Interviewer: One arginine on this target stands out: it sits in a loop, carries a positive charge, and is reached by both chains of the binder. The target is a DUF5348 domain-containing protein from Paenibacillaceae, and the binder is an antibody Fv with a heavy chain (HC) and a light chain (LC). Here are the starting sequences, numbered sequentially along each chain.
Target: MRKNAFLTYDPSKDQWGVKLRGRWYRMSCGERFGLKIGRTYVGCRLELDTTWYVELPDNTRFILHPRSAYSVSVEA
Starting binder: VH: EVKLVESGGGLVKPGGSLKLSCAASGFSVNDYFMSWIRQTPEKRLEWVATITGRRPYTYYPDSVKGRFTISKDNARNTLYLQMSSLRSGDTALYYCTREDFDILAMDVWGQGTTVTVSS VL: DVLMTQTPLSLPVSLGDQASISCRSSQSLDNGTVIIQLEWYLQKPGQSPKLLIYKVSDRASGVPDRFSGSGSGTDFTLKISRVEAEDLGVYYCFQGIGLPATFGSGTKLEIK

Modelled complex:
Amino acid sequence: MRKNAFLTYDPSKDQWGVKLRGRWYRMSCGERFGLKIGRTYVGCRLELDTTWYVELPDNTRFILHPRSAYSVSVEA
Amino acid sequence: EVKLVESGGGLVKPGGSLKLSCAASGFSVNDYFMSWIRQTPEKRLEWVATITGRRPYTYYPDSVKGRFTISKDNARNTLYLQMSSLRSGDTALYYCTREDFDILAMDVWGQGTTVTVSS
Amino acid sequence: DVLMTQTPLSLPVSLGDQASISCRSSQSLDNGTVIIQLEWYLQKPGQSPKLLIYKVSDRASGVPDRFSGSGSGTDFTLKISRVEAEDLGVYYCFQGIGLPATFGSGTKLEIK
């Protein structure tokens, strides 16, 4: 698990990804990771409907804003 | 060389319409976040609109939502701002800006084009 | 809306002085979930604004190291260690996290 990574939106590709050691890695729909909420990482899954979102464990859709960079934990 | 050049400003009466253009060179408007920022006569800076890249999402503050439309023409490498129902409060110098997704900040600005709304 | 309050509104200095400009947000910009998008721009007379600092403390390309940004939560500061003539103009802070994105009212750095 790599904490304090940042999930960013690449507008040239309509893709989300994570930069690890200077390299950007695409996140596909259905991939799971931790989203930092407050001081805690909450497991979630990346999805695309009319817009990008993550599905939280309580089935809430957390809408991702393309100009935001989100603190995440990912498996290295 | 990366460059942004705005045009299309002018004098318009309240309730009128105007379309601003921003020609980009040295990069593709389809690859970056592009925005319009305006500067009022009082020198306040205000965000007006943003459009994303390949899949264009658009965002507006409530003050212009429903009146202004940001768009782009990838073939001409040009950003637009269609303004309608103009008010005196829309009088400003309008800048076009580029933002890289790595830095998430407006690293390139044009020179601006002036819009004056006056009866 | 997130209100960005800058102080002072006018900052007279002598060349070579240290200058410090404050920006306070009406809501915390640090929610633990997103990178803080707090930026500083300089507008010199007759010019467009130019990015100085992004992500609170990162210097933009070509910005001298006499410029430094710091802060967290609601309180942010831009410091200039030794003011030069080319540094004169109006400084704006900006937050890009909340909708709408908002600028501070500006701080004019001018010769005493």
How does the starting design hold that arginine?

Designer: It is Arg67. In the model, HC Glu99 forms a salt bridge with it, HC Phe33 and HC Leu104 pack against it, and the side chain of LC Gln37 hydrogen-bonds to its backbone. Nearby, HC Phe101 covers Tyr9, Asp10, Pro11 and Trp24. At the edges, HC Arg55 pairs with Asp14 and HC Asp102 with Lys19. On the light chain, Thr33, Val34 and Ile35 run along Phe6, Lys36, Ala69, Tyr70 and Ser71. Residues marked HC or LC are the binder's; the rest are the target's. Both the structures and the effects on binding are computed estimates, and no experiment has tested them.

Interviewer: Start with LC Gly32 in the first light-chain loop. If we introduce tryptophan in place of Gly32, should we expect the binder to improve?

Designer: No, the predictions expect a steep decline. Gly32 makes only slight contact with Lys36, Gly38 and Ser71. With Trp32 the model finds no arrangement it trusts, so there are no new contacts to read. My inference is that so large a side chain has little room here. The starting design remains the best design so far.

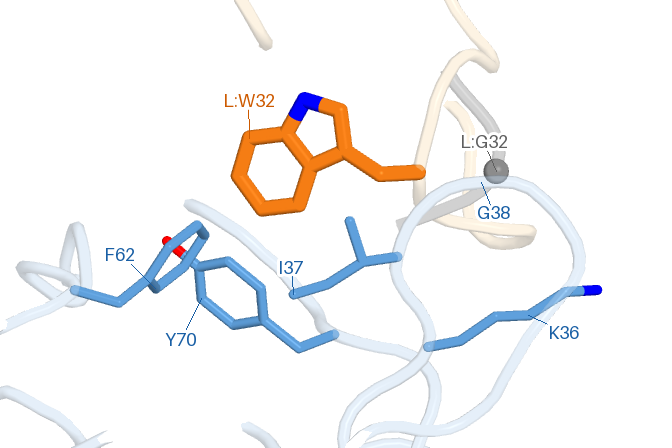
LC tryptophan in place of Gly32, with the old side chain in gray, the new one in orange and target residues Lys36, Ile37, Gly38, Phe62 and Tyr70 in blue. Only one of the repeated predictions is pictured each time, with dashes for its possible hydrogen bonds; the text counts only contacts that most of the models share.

Interviewer: Now two changes in the second heavy-chain loop: isoleucine in place of HC Thr50 and aspartate in place of HC Gly53. Does this design retain, exceed or fall short of the best design so far?

Designer: It falls far short, by prediction. Thr50 only grazes Arg67, and Gly53 only grazes Pro11. The altered loop has no reliable modelled placement, so the contacts don't explain the loss, and the two changes can't be separated. Neither is kept.

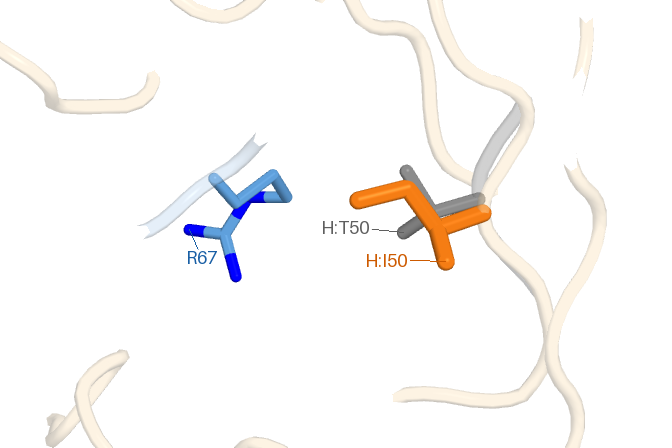
HC isoleucine in place of Thr50, laid onto the earlier design's pose, near target residue Arg67.

Interviewer: Next, a close swap: leucine in place of LC Ile35. Is it favourable or unfavourable for binding?

Designer: Favourable, with a plain predicted gain. Ile35 packs on Phe6 and Ala69 and shares a backbone-to-backbone hydrogen bond with Ala69. Leu35 does exactly the same. The two side chains are equally greasy and differ only in where they branch, so a better fit of shape is a possible reason, though the contact list doesn't show it. Leu35 is carried forward.

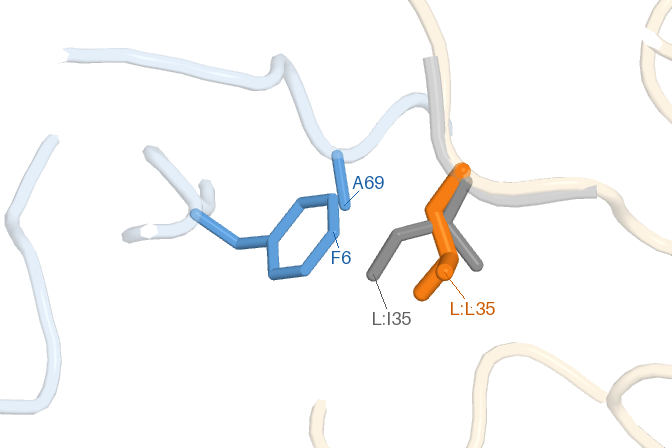
LC leucine in place of Ile35, beside target residues Phe6 and Ala69.

Interviewer: If we put isoleucine in place of LC Leu35 again, and add glutamate in place of LC Gln37, should we expect improvement?

Designer: No, expect a large decline, according to the model. Ile35 makes the same direct contacts as Leu35. At 37, the glutamine side chain's hydrogen bond to the backbone of Arg67 disappears, and Glu37 only brushes Arg67, Ser68 and Ala69. HC Leu104 also loses its packing on Arg67. Since Ile35 with Gln37 is simply the starting design, one plain step behind, most of this drop points to Glu37. Gln37 and Leu35 stay.

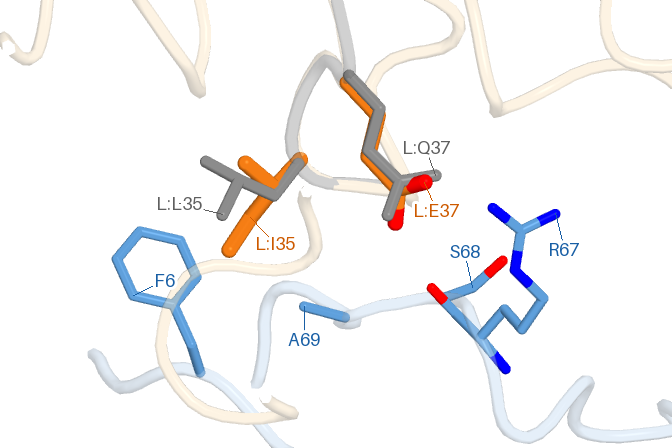
LC isoleucine in place of Leu35 and glutamate in place of Gln37, near target residues Phe6, Arg67, Ser68 and Ala69.

Interviewer: Consider valine in place of HC Phe101 together with lysine in place of LC Thr33. Does that match, beat or trail the best design so far?

Designer: It trails by a wide margin in the predictions. Phe101 packs on Tyr9, Asp10 and Pro11. Thr33 packs on Tyr70, its side chain hydrogen-bonds to the backbone of Lys36, and its backbone pairs with that of Ser71. The new version has no dependable pose, so it can't be said which loss matters more. One plausible factor is that Lys33 brings positive charge close to Lys36. Both changes are dropped.

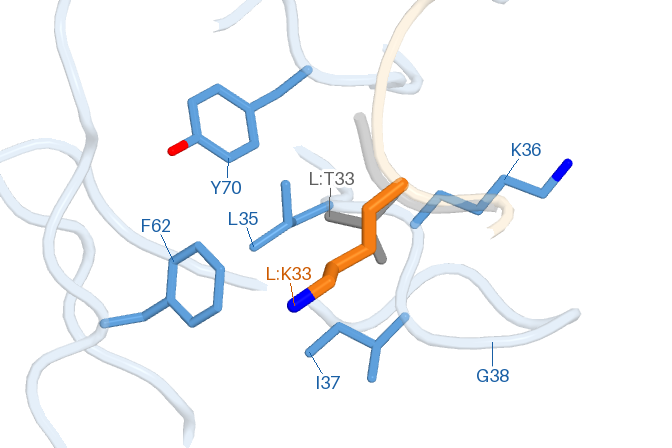
LC lysine in place of Thr33, near target residues Leu35, Lys36, Ile37, Gly38, Phe62 and Tyr70.

Interviewer: Three together now: leucine in place of HC Phe33, aspartate in place of HC Arg55, and valine in place of LC Thr33. Favourable or unfavourable?

Designer: Unfavourable, and strongly so by prediction. Leu33 keeps Tyr9, Pro11 and Pro66 but loses Arg67. Val33 gains packing on Ile37 and Phe62 but gives up the side-chain hydrogen bond to Lys36. Arg55 packs on Asp14 and reaches the backbone of Thr50; Asp55 sets a negative charge beside the negative Asp14. That repulsion is a likely contributor, but the three changes aren't separated. The best design so far is unchanged.

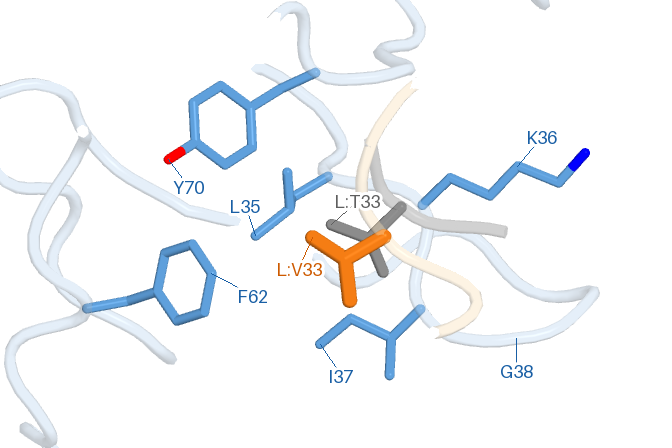
LC valine in place of Thr33, near target residues Leu35, Lys36, Ile37, Gly38, Phe62 and Tyr70.

Interviewer: If we combine valine in place of HC Arg54, valine in place of HC Phe101 and lysine in place of LC Thr33, should we expect a better binder?

Designer: No, a large decline is expected. Val54 keeps its backbone pairing with Pro11 and its packing on Ser12 and Lys13, losing only a side-chain hydrogen bond to the backbone of Ser12. Val101 keeps Pro11 but loses Tyr9 and Asp10, and Lys33 loses both Tyr70 and the bond to Lys36. The salt bridge from HC Asp102 to Lys19 goes too. I infer that the small valine can't fill the place of Phe101's ring, though the blame is shared. Nothing is kept.

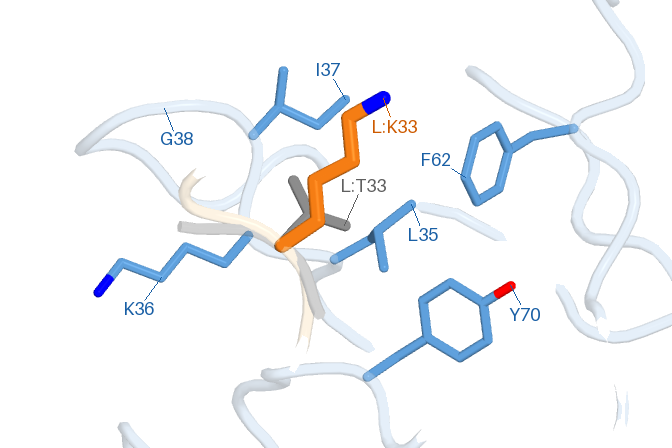
LC lysine in place of Thr33, near target residues Leu35, Lys36, Ile37, Gly38, Phe62 and Tyr70.

Interviewer: A single change: tyrosine in place of HC Phe33. Does it retain, exceed or fall short of the best design so far?

Designer: It falls far short in the computed ranking. Phe33 packs on Tyr9, Pro11, Pro66 and Arg67. Tyrosine keeps the ring and adds one hydroxyl, yet the model has no trustworthy pose for it. Perhaps that polar group is poorly accommodated in a packed spot, but no contacts are available to confirm it. Phe33 remains.

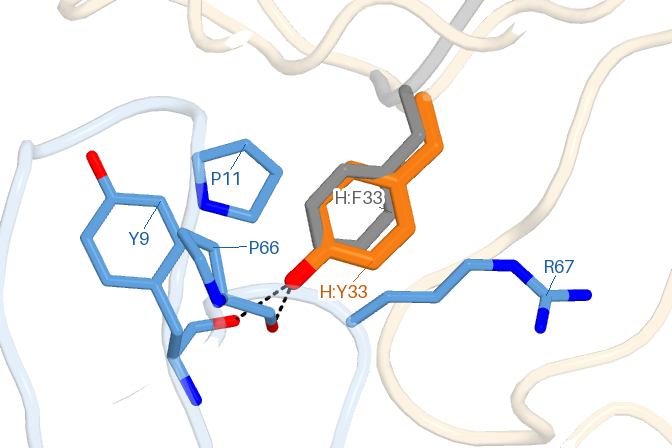
HC tyrosine in place of Phe33, near target residues Tyr9, Pro11, Pro66 and Arg67.

Interviewer: What about tryptophan in place of HC Tyr32, glutamate in place of HC Leu104 and leucine in place of LC Thr33: favourable or unfavourable?

Designer: Unfavourable, with a large predicted loss. Tyr32 hardly meets Pro11, Leu104 packs on Arg67, and Thr33 holds Lys36, Tyr70 and Ser71. No replacement has a settled position in the model, so the result has no contact-level explanation. One thing is certain chemically: Leu33 can't make Thr33's side-chain hydrogen bond. All three are set aside.

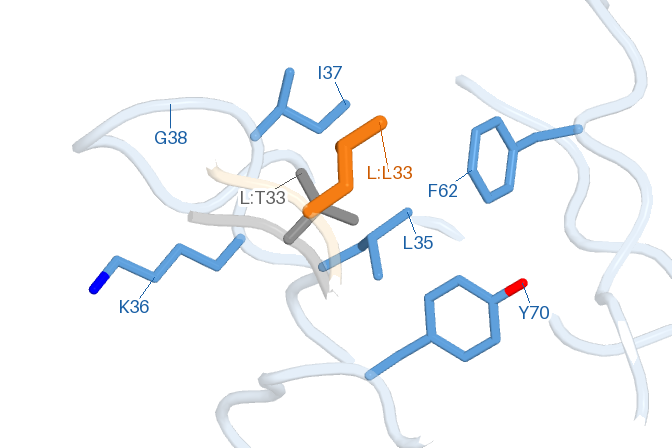
LC leucine in place of Thr33, near target residues Leu35, Lys36, Ile37, Gly38, Phe62 and Tyr70.

Interviewer: If we introduce arginine in place of HC Glu99, methionine in place of HC Phe101 and threonine in place of LC Val34, should we expect improvement?

Designer: No, the model expects a large decline, and the whole pose shifts. Glu99's salt bridge with Arg67 gives way to a hydrogen bond from Arg99 to that residue's backbone. Met101 keeps only Pro11, and Thr34 keeps Tyr70 but loses Ser68. HC Thr52, Tyr57 and Leu104 lose contacts as well. Two positive charges meeting at Arg67 may well contribute, but the changes came together. The best design so far stands.

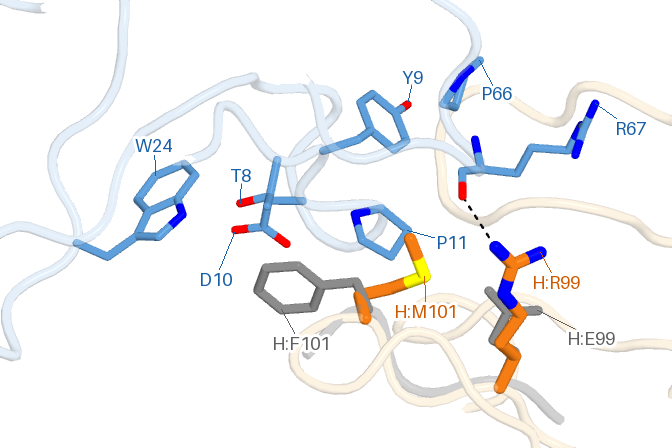
HC methionine in place of Phe101 and arginine in place of Glu99, near target residues Thr8, Tyr9, Asp10, Pro11, Trp24, Pro66 and Arg67.

Interviewer: Now asparagine in place of HC Phe33, methionine in place of HC Tyr59 and threonine in place of HC Asp102. Does this hold level, pull ahead or fall behind?

Designer: It falls plainly behind in the predictions. Asn33 retains only Pro11 of Phe33's four partners. Met59 trades Pro66 for Arg67, and Thr102 has no steady contact where Asp102 bridges to Lys19. New contacts appear, including HC Arg55 on Leu48, but they evidently don't compensate. Losing a large aromatic surface and a charge pair is a reasonable explanation, with no way to divide it. None is adopted.

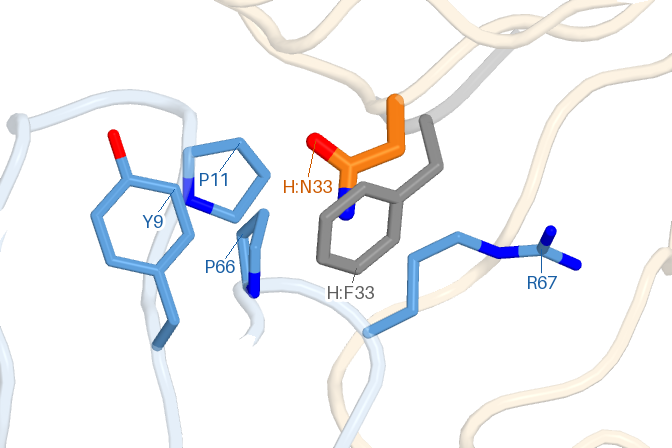
HC asparagine in place of Phe33, near target residues Tyr9, Pro11, Pro66 and Arg67.

Interviewer: And arginine in place of HC Gly53, glycine in place of HC Tyr59 and tryptophan in place of LC Gly32: favourable or unfavourable?

Designer: Unfavourable, with a large drop predicted. Gly53 and Gly32 have only light target contact, while Tyr59 packs on Pro66, which a glycine has no side chain to do. The model offers no convincing pose. Trp32 alone is already predicted to be very damaging, so it may account for much of this; the other two remain unresolved. The design is not carried forward.

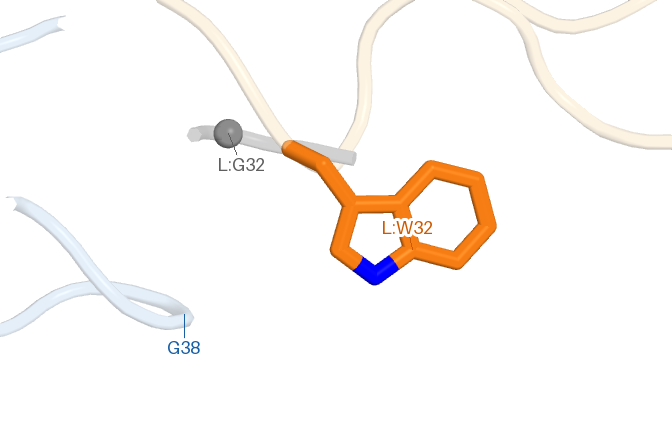
LC tryptophan in place of Gly32, laid onto the earlier design's pose, near target residue Gly38.

Interviewer: If we introduce valine in place of HC Arg54, threonine in place of HC Glu99 and threonine in place of LC Val34, should we expect the binder to improve?

Designer: Yes, a plain improvement is predicted. That is surprising from the contacts: Thr99 only skims Arg67, so Glu99's salt bridge is gone, and Thr34 keeps Tyr70 without Ser68. Val54 holds Pro11, Ser12 and Lys13 and adds packing on Asp14. The contacts don't explain the gain, and no single change can claim it. All three are carried forward.

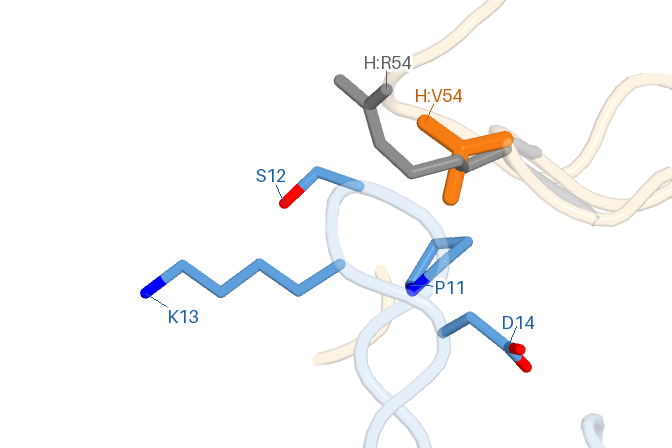
HC valine in place of Arg54, near target residues Pro11, Ser12, Lys13 and Asp14.

Interviewer: On that basis, take glutamine in place of HC Thr50 and tryptophan in place of LC Thr33. Does this design retain, exceed or fall short of the best design so far?

Designer: It falls plainly short, by prediction. Gln50 actually gains a hydrogen bond and packing with Arg67. Trp33 packs on Phe62 and Tyr70 and keeps the backbone link to Ser71, but loses the side-chain hydrogen bond to the backbone of Lys36. That lost polar contact may matter, though the pair is untested separately. Thr50 and Thr33 stay.

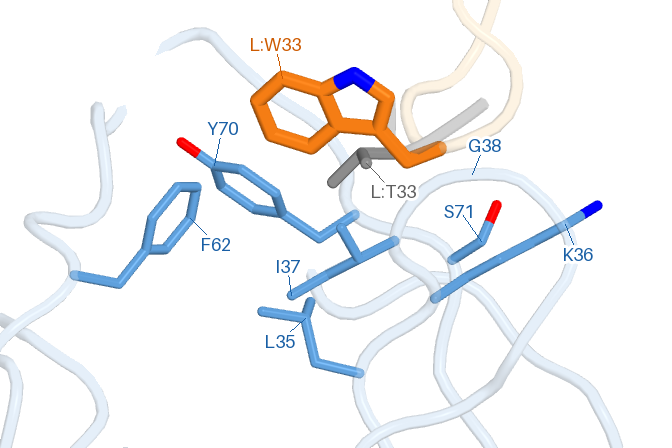
LC tryptophan in place of Thr33, near target residues Leu35, Lys36, Ile37, Gly38, Phe62, Tyr70 and Ser71.

Interviewer: Next, isoleucine in place of HC Thr52 with threonine in place of LC Ile97. Favourable or unfavourable?

Designer: Favourable, with a plain predicted gain. Thr52 packs only on Pro66; Ile52 spreads over Tyr9, Pro66 and Arg67. Ile97 has no steady contact, whereas the backbone of Thr97 hydrogen-bonds to Arg67. Some contacts go, including Phe33 on Tyr9, while HC Tyr59 gains Arg67. Isoleucine's larger greasy surface probably helps, but the two changes share the credit. Both are kept.

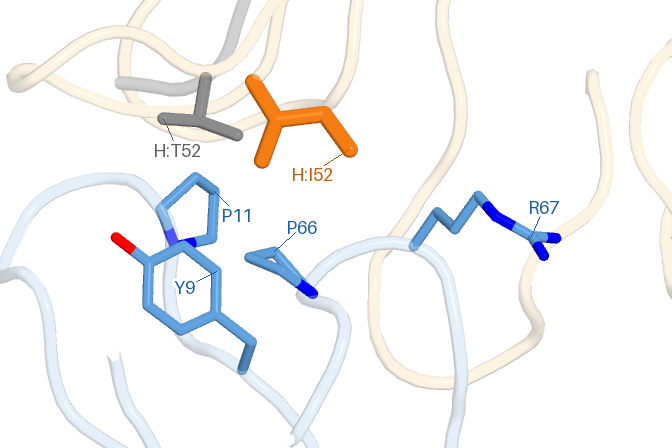
HC isoleucine in place of Thr52, near target residues Tyr9, Pro11, Pro66 and Arg67.

Interviewer: So where does the sequence end up?

Designer: This last design is the overall best, predicted to be far better than the start. It carries Ile52, Val54 and Thr99 on HC, and Thr34, Leu35 and Thr97 on LC.
Final binder: VH: EVKLVESGGGLVKPGGSLKLSCAASGFSVNDYFMSWIRQTPEKRLEWVATIIGVRPYTYYPDSVKGRFTISKDNARNTLYLQMSSLRSGDTALYYCTRTDFDILAMDVWGQGTTVTVSS VL: DVLMTQTPLSLPVSLGDQASISCRSSQSLDNGTTLIQLEWYLQKPGQSPKLLIYKVSDRASGVPDRFSGSGSGTDFTLKISRVEAEDLGVYYCFQGTGLPATFGSGTKLEIK

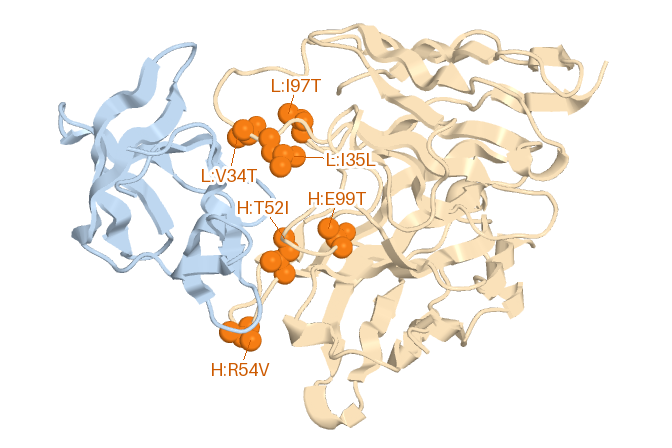
The whole final complex, with the target in pale blue, the binder in pale orange and the side chains that differ from the start as orange spheres.

Interviewer: What does this target want from a binder?

Designer: The predictions favor a greasy, aromatic heavy-chain centre. Phe33 should stay phenylalanine: tyrosine alone is predicted to be very harmful, and leucine and asparagine appear only in losing groups. Phe101 looks similar, since valine and methionine also fail, though always in company. Ile52 suits the Tyr9, Pro66 and Arg67 surface.

At the edges, charge should oppose charge: keep Arg55 facing Asp14 and Asp102 facing Lys19, with the caution that their replacements are tested only in groups. Arg67 is subtler. Arginine at HC 99 sits in a losing group, yet threonine sits in a winning one, so a salt bridge there seems dispensable.

On the light chain, position 33 wants a small side chain that can hydrogen-bond. Lysine, valine, leucine and tryptophan all lose there, though never alone. Leucine is favored at 35, glutamine over glutamate at 37, and glycine over tryptophan at 32. As for HC 50 and 53, every replacement falls in a losing group, so leaving them alone is the cautious choice.